# Fitting a nanobody to an Azospirillum cupin

The starting design is a 126-residue nanobody, modelled with all three CDR loops against a cupin domain-containing protein from Azospirillum.

Target sequence: MSTLTVIENTADADVFTSSKLYPTAIAPTTPEVRVHVVHRSEDTGHTAGVWELTVGKCRLERTVDEVFVLLSGVWVLTADDGTVTTLRAGDTALLPKGWKGIGEVVETVRKVYATFPSRA

Starting nanobody: QVQLQESGGGLVQAGGSLRLSCAASERISSFFAMGWFRQGPGKEREFAAAIDLLTGRTYYADSVKGRFTISRDNDKNTVYLQMNSLKPDDTAVYYCAADKIYLGDPRLHEASFSYWGQGTQVTVSS

A model of the two together, with the target as the first chain:
Amino acid sequence: MSTLTVIENTADADVFTSSKLYPTAIAPTTPEVRVHVVHRSEDTGHTAGVWELTVGKCRLERTVDEVFVLLSGVWVLTADDGTVTTLRAGDTALLPKGWKGIGEVVETVRKVYATFPSRA
Amino acid sequence: QVQLQESGGGLVQAGGSLRLSCAASERISSFFAMGWFRQGPGKEREFAAAIDLLTGRTYYADSVKGRFTISRDNDKNTVYLQMNSLKPDDTAVYYCAADKIYLGDPRLHEASFSYWGQGTQVTVSS
Repeated sequence: MSTLTVIENTADADVFTSSKLYPTAIAPTTPEVRVHVVHRSEDTGHTAGVWELTVGKCRLERTVDEVFVLLSGVWVLTADDGTVTTLRAGDTALLPKGWKGIGEVVETVRKVYATFPSRA
Repeated sequence: QVQLQESGGGLVQAGGSLRLSCAASERISSFFAMGWFRQGPGKEREFAAAIDLLTGRTYYADSVKGRFTISRDNDKNTVYLQMNSLKPDDTAVYYCAADKIYLGDPRLHEASFSYWGQGTQVTVSS
């Protein structure tokens, strides 16, 4: 049976139980990632949830399409081709599969996201 | 509280096959990735194979590509490593690894995995 799931006041909600150093963190920075999964479909591989990354730099190489709304923080994405995009609270972005670059969190970012994996 | 238990290791002659199993203490659908690392005598632990449990996509180290196949069985909460055409250089302790945090990036490094099994020995004789 499907049920409605609500996270009230998502920008401030305490939904996380653990964190880890982002695996591709760029020294000397130590950004930590936390994730709360709201939806995961075994049939499609689609997911949705709340994600947080603390101040620092990470190498990013995307394997899925992801749409997200940034709820708080400042995130600077520099693509390998040099294109710089700065995201702030209220921004919606599509981060496409195959995007590669550096993500710099200037202020801890929290996003609501949904992912759309490519066909295997 | 997450526990991973490897099995299926042993002694095999070069050219032979083995299948390793990694049973998880909870449903593997709670993980975003699982994989296998190995540590040969006197060597550092290295990546062998991983599966993205979100997409089903698989990744392999160049040294095992074409010979090893990672797969999963959600009903048994188990990930497998089928190892064919084994060589003496494949002799190692093989470790299962898993992670619960969504990243959306390939998981080819030890840092990508938070949970580890205790390892199973594979010995390939010439």

All structures and binding outcomes here are computed rather than measured. Numbering is sequential along each chain, and residues belong to the nanobody unless marked as the target's.

CDR1 and CDR2 make backbone hydrogen bonds to target R40. In CDR3, D99 and D105 form salt bridges with target K20 and R62 respectively, while I101, Y102 and L103 pack against the surface. Each trial mutates the baseline, the best design so far.

## The loop contacts at target R40, R62 and T63

Is it correct to say that Y102F with G104L outperforms the starting design?

Result: Incorrect; it is predicted to bind far worse. Y102 hydrogen-bonds to target R62 and E66, and the G104 backbone to target T63, whereas the variant cannot be placed reliably. Either losing the hydroxyl or crowding the glycine site could be responsible.

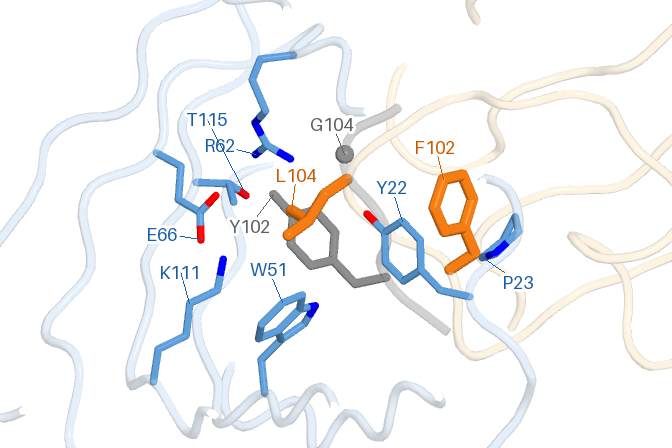
Y102F and G104L near target R62 and E66, with old side chains gray, new ones orange and target residues blue. Dashes in these pictures mark polar contacts in a single prediction; the text counts only contacts that most of the models share.

If F31W were adopted, would it be worth keeping?

Result: No, predicted binding declines sharply. F31 holds target R40 through its backbone, and with tryptophan no convincing complex emerges. The larger ring may not fit this loop.

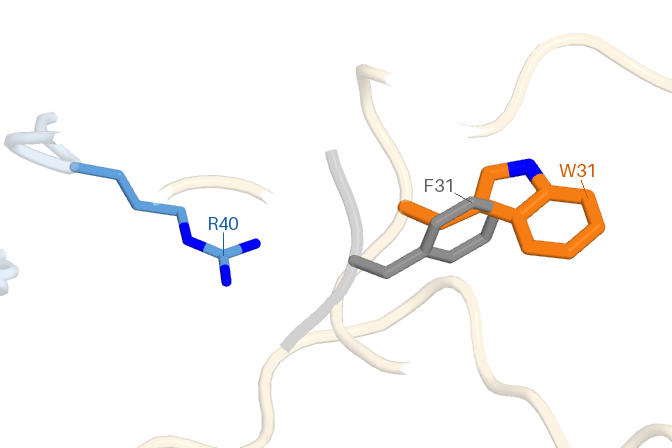
F31W beside target R40.

What do S29G, D105K, F113R and S114I together do to affinity?

Result: They greatly lower predicted affinity, leaving the binding mode uncertain. In the baseline, S29 bonds to target R40, D105 pairs with target R62, and S114 bonds to target K20, which F113 grazes. Adding positive charges near these basic residues plausibly causes repulsion.

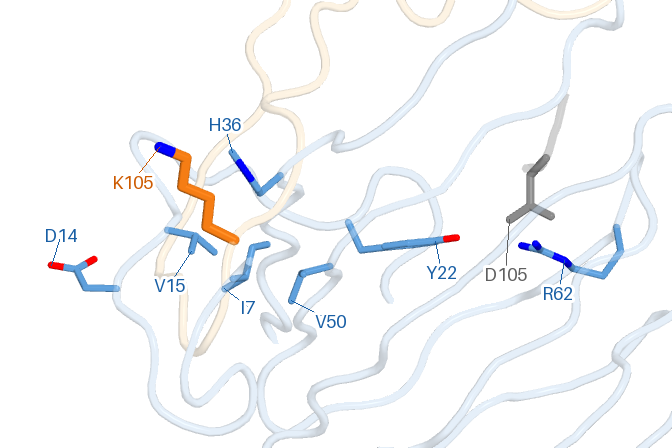
D105K laid onto the baseline pose, with target Y22 and R62.

Is D105Q likely to make the nanobody stickier?

Result: Yes, it is predicted to be stickier, and becomes the baseline. Glutamine gives up the salt bridge to target R62 and the hydrogen bond to target Y22. It keeps the contacts with target E61, and adds a bond to the target R59 backbone and packing on target L60. A longer, neutral amide seems to suit this strand. Elsewhere, R27 and S29 gain contacts with target E42.

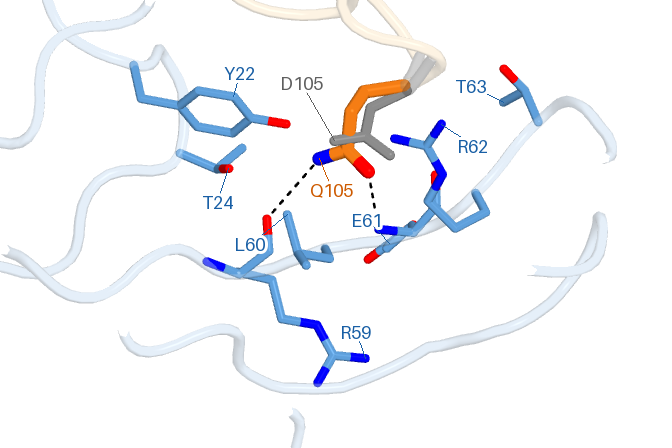
D105Q beside target R59, L60, E61 and R62.

Would Q105M with P106M be a step backward?

Result: Yes, predicted binding worsens greatly, with no dependable pose. Methionine cannot reproduce the amide's hydrogen bonds to the target backbone, and replacing P106, which rests on target E61 and T63, may loosen the loop.

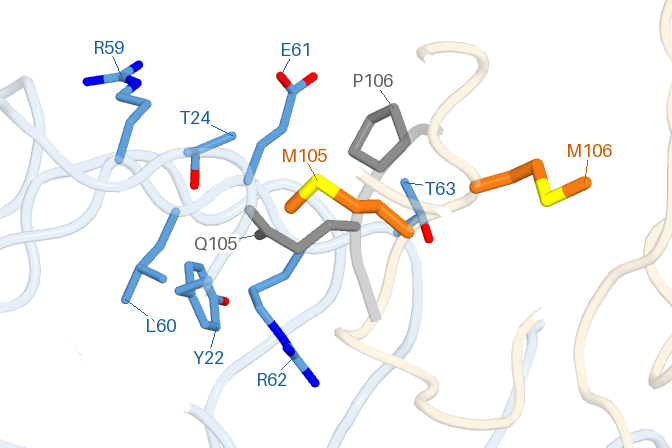
Q105M and P106M along target R59 to T63.

## CDR1 and the flanking contacts

Is it correct that S29G alone outperforms the baseline?

Result: Incorrect; it underperforms in the prediction. Glycine keeps the backbone bond to target R40 but loses serine's hydrogen bond and packing with target E42, a likely reason for the decline.

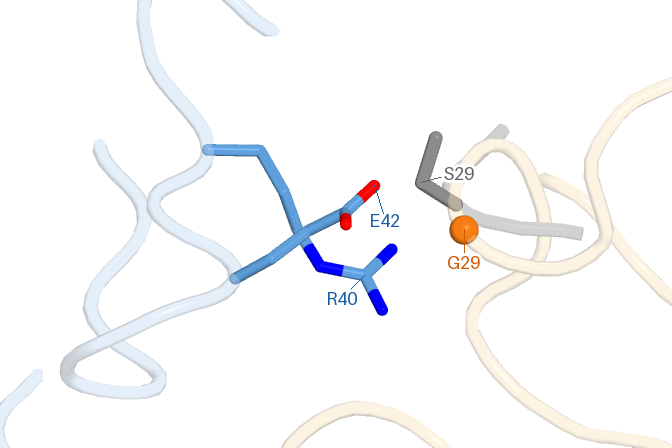
S29G near target R40 and E42.

Would S29G be worth keeping alongside F31L, R107F and S112R?

Result: Yes, predicted binding improves, and all four enter the baseline. G29 and L31 retain their backbone bonds to target R40. F107 trades a positive charge near target K20 for packing on target P23 and T24, although R112 brings another positive charge to that lysine. The new packing may help, but this trial cannot apportion credit.

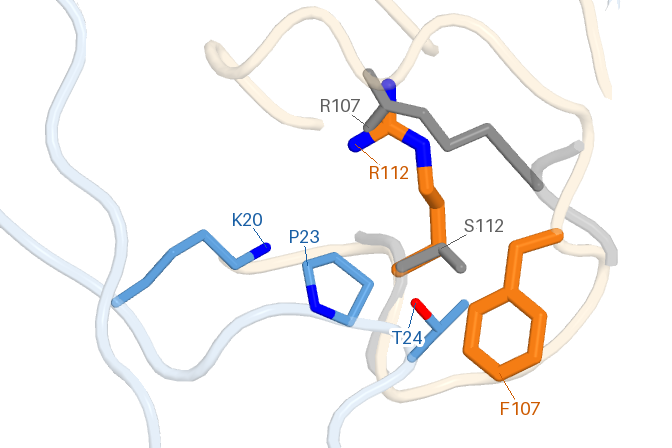
S112R and R107F near target K20, P23 and T24.

What do G29L, F32Y, L54P and P106K do to affinity?

Result: They lower predicted affinity substantially. L29 adds packing on target E42 and Y32 packs much as before, but K106 only brushes target T63, where proline sat snugly. P54 loses target H46, and neighbouring L53 loses its bond to target R40, suggesting that proline distorts CDR2.

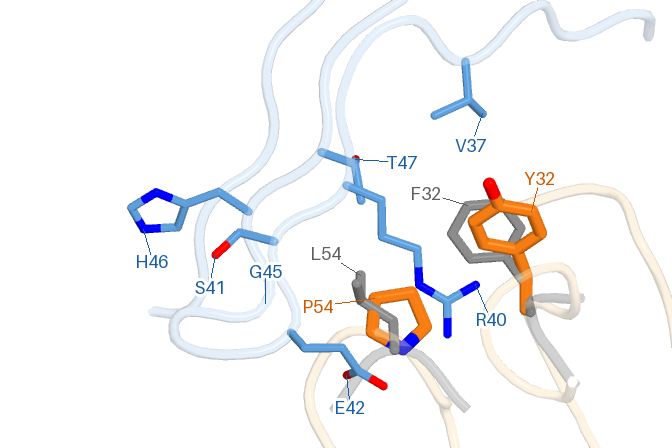
L54P and F32Y with target V37, R40, H46 and T47.

Is the reversion L31F likely to make the nanobody stickier?

Result: No, it is expected to be much less sticky. Both residues bond to target R40 through the backbone, but L54 now loses target H46 and T55 loses target P117. In this background, the smaller leucine may help CDR2 settle.

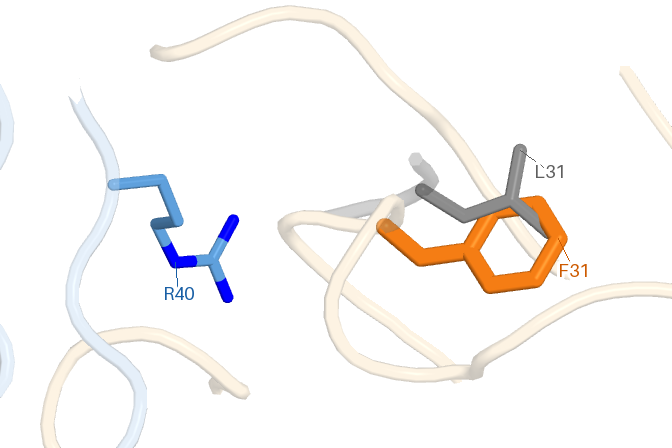
L31F beside target R40.

## Along CDR3 and its neighbouring loops

Would L108T be a step backward?

Result: Yes, modelled binding worsens greatly. Neither residue steadily touches the target, so direct contacts do not explain it. Farther away, L53 loses its bond to target R40 and L54 its packing on target H46.

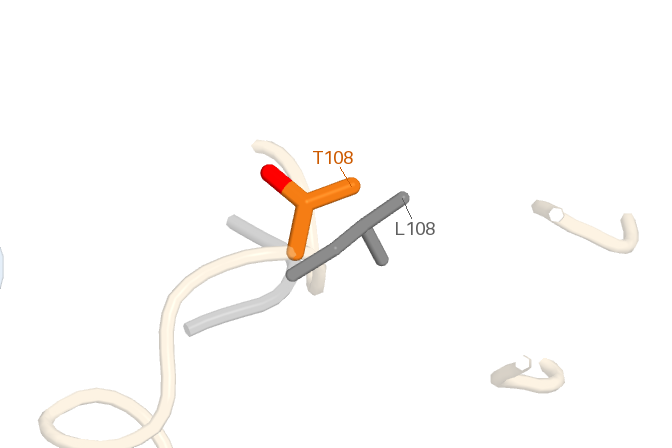
L108T, with no target residue close enough to draw.

Is it correct that combining G29S, L54Y, Y102E and F107Y outperforms the baseline?

Result: Incorrect; predicted binding is far weaker, and the placement is unreliable. Three packing residues change at once: L54 on target G45 to T47, Y102 on target T47 and T115, and F107 on target P23 and T24. Putting a charge in place of the Y102 ring could be costly.

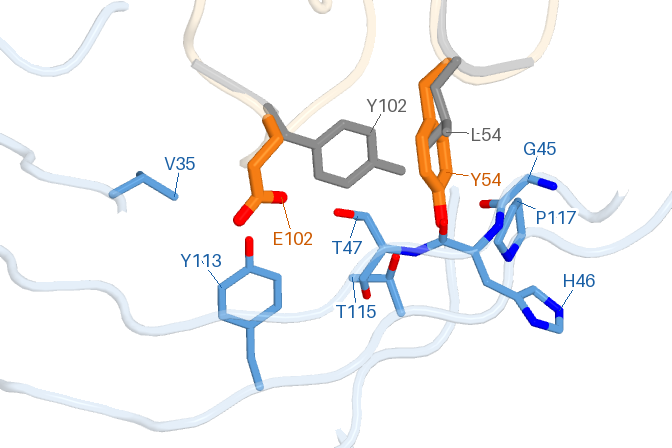
L54Y and Y102E laid onto the baseline pose, with target H46, T47 and T115.

If Y102T were adopted, would it be worth keeping?

Result: No, computed binding declines steeply, and no clear pose remains. Threonine keeps a hydroxyl but is probably too short to replace the ring against target T47 and T115.

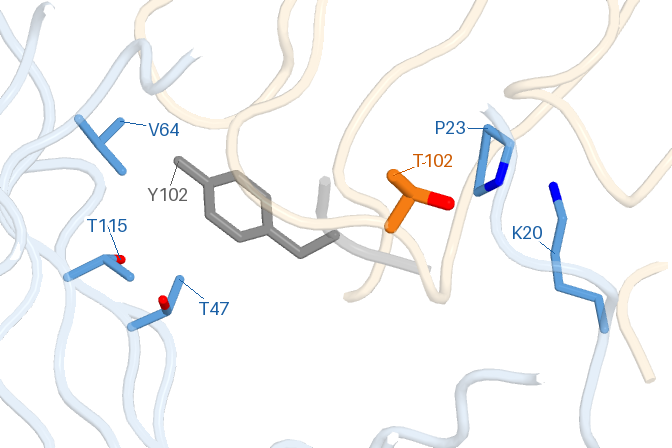
Y102T with target T47, V64 and T115.

What does L108T paired with R112S do to affinity?

Result: It raises predicted affinity, and both mutations join the baseline. S112 keeps the backbone bond to target K20, removes the like charge beside it and regains packing on target P23. I101 gains target S18 and S19, while F107 loses its packing. Since L108T alone fares badly, the rescue traces to R112S, perhaps through relieved repulsion. Whether T108 contributes anything is unresolved.

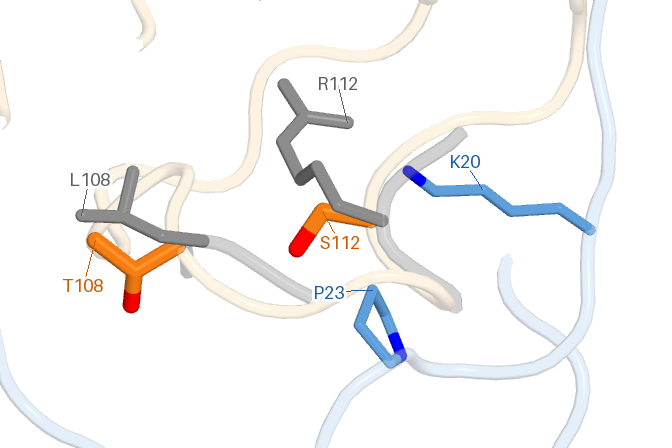
R112S and L108T, with target K20 and P23.

Are G29Q, L31W, F32Q and G104E likely to make the nanobody stickier?

Result: No, it is predicted to be far less sticky, with no trustworthy placement. Larger side chains at 29, 31 and 104 may disturb the backbone bonds to target R40 and T63, and F32Q removes a ring that lies against target V37 and R40.

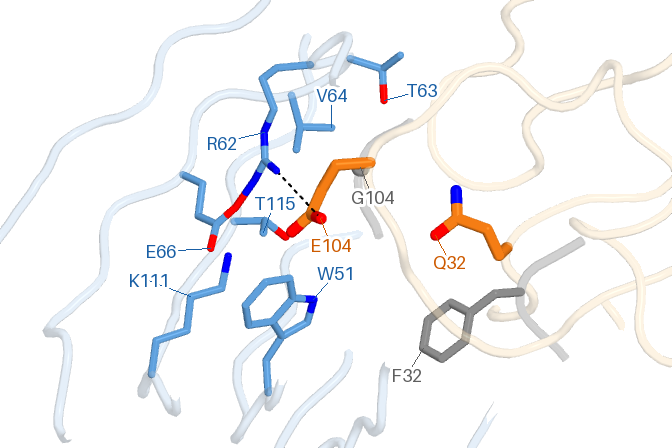
G104E and F32Q, with target R62, T63 and E66.

Would G29N, L53M, L103F and S112G be a step backward?

Result: Yes, predicted binding worsens greatly. N29 adds a hydrogen bond to target E42 and F103 adds packing on target K20, but M53 loses the bond to target R40 and G112 no longer rests on target P23. The losses may outweigh the gains, though no single mutation can be blamed.

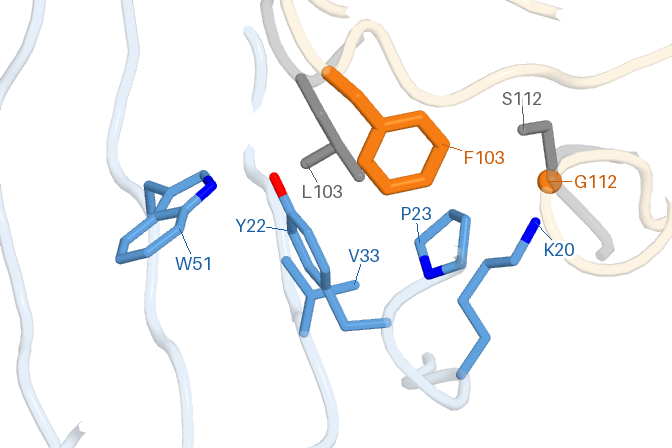
L103F and S112G near target K20, Y22, P23 and V33.

## The whole interface

The best design carries S29G, F31L, D105Q, R107F and L108T. Its interface is confidently modelled, and it is predicted to bind far better than the start.

Final nanobody: QVQLQESGGGLVQAGGSLRLSCAASERIGSLFAMGWFRQGPGKEREFAAAIDLLTGRTYYADSVKGRFTISRDNDKNTVYLQMNSLKPDDTAVYYCAADKIYLGQPFTHEASFSYWGQGTQVTVSS

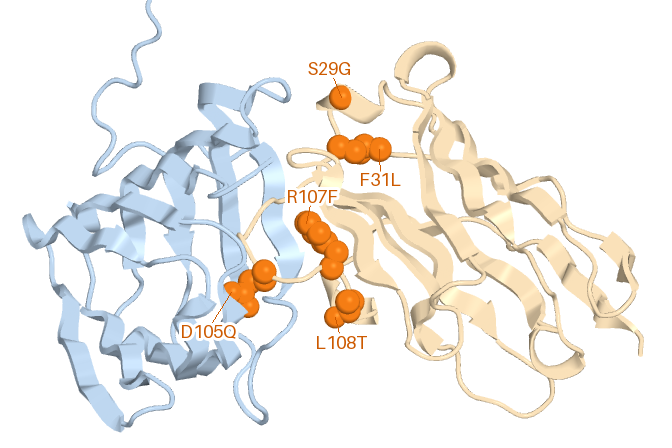
The final complex, with the target pale blue, the nanobody pale orange and side chains that differ from the start as orange spheres.

The predictions favor preserving backbone hydrogen bonds: from positions 29, 31 and 53 to target R40, and from L103 and G104 to target R62 and T63. Around these, they favor packing by F32, L54, I101, L103 and P106, with tyrosine at 102 and leucine over an aromatic at 31. Glutamine at 105 suits the target strand from R59 to R62, while target K20 is best met by acidic D99 and small, neutral S112.

They argue against positive charge near target K20, tryptophan at 31 and a short side chain at 102. Replacing G104 or P106 also looks risky, though that evidence comes only from combined mutations.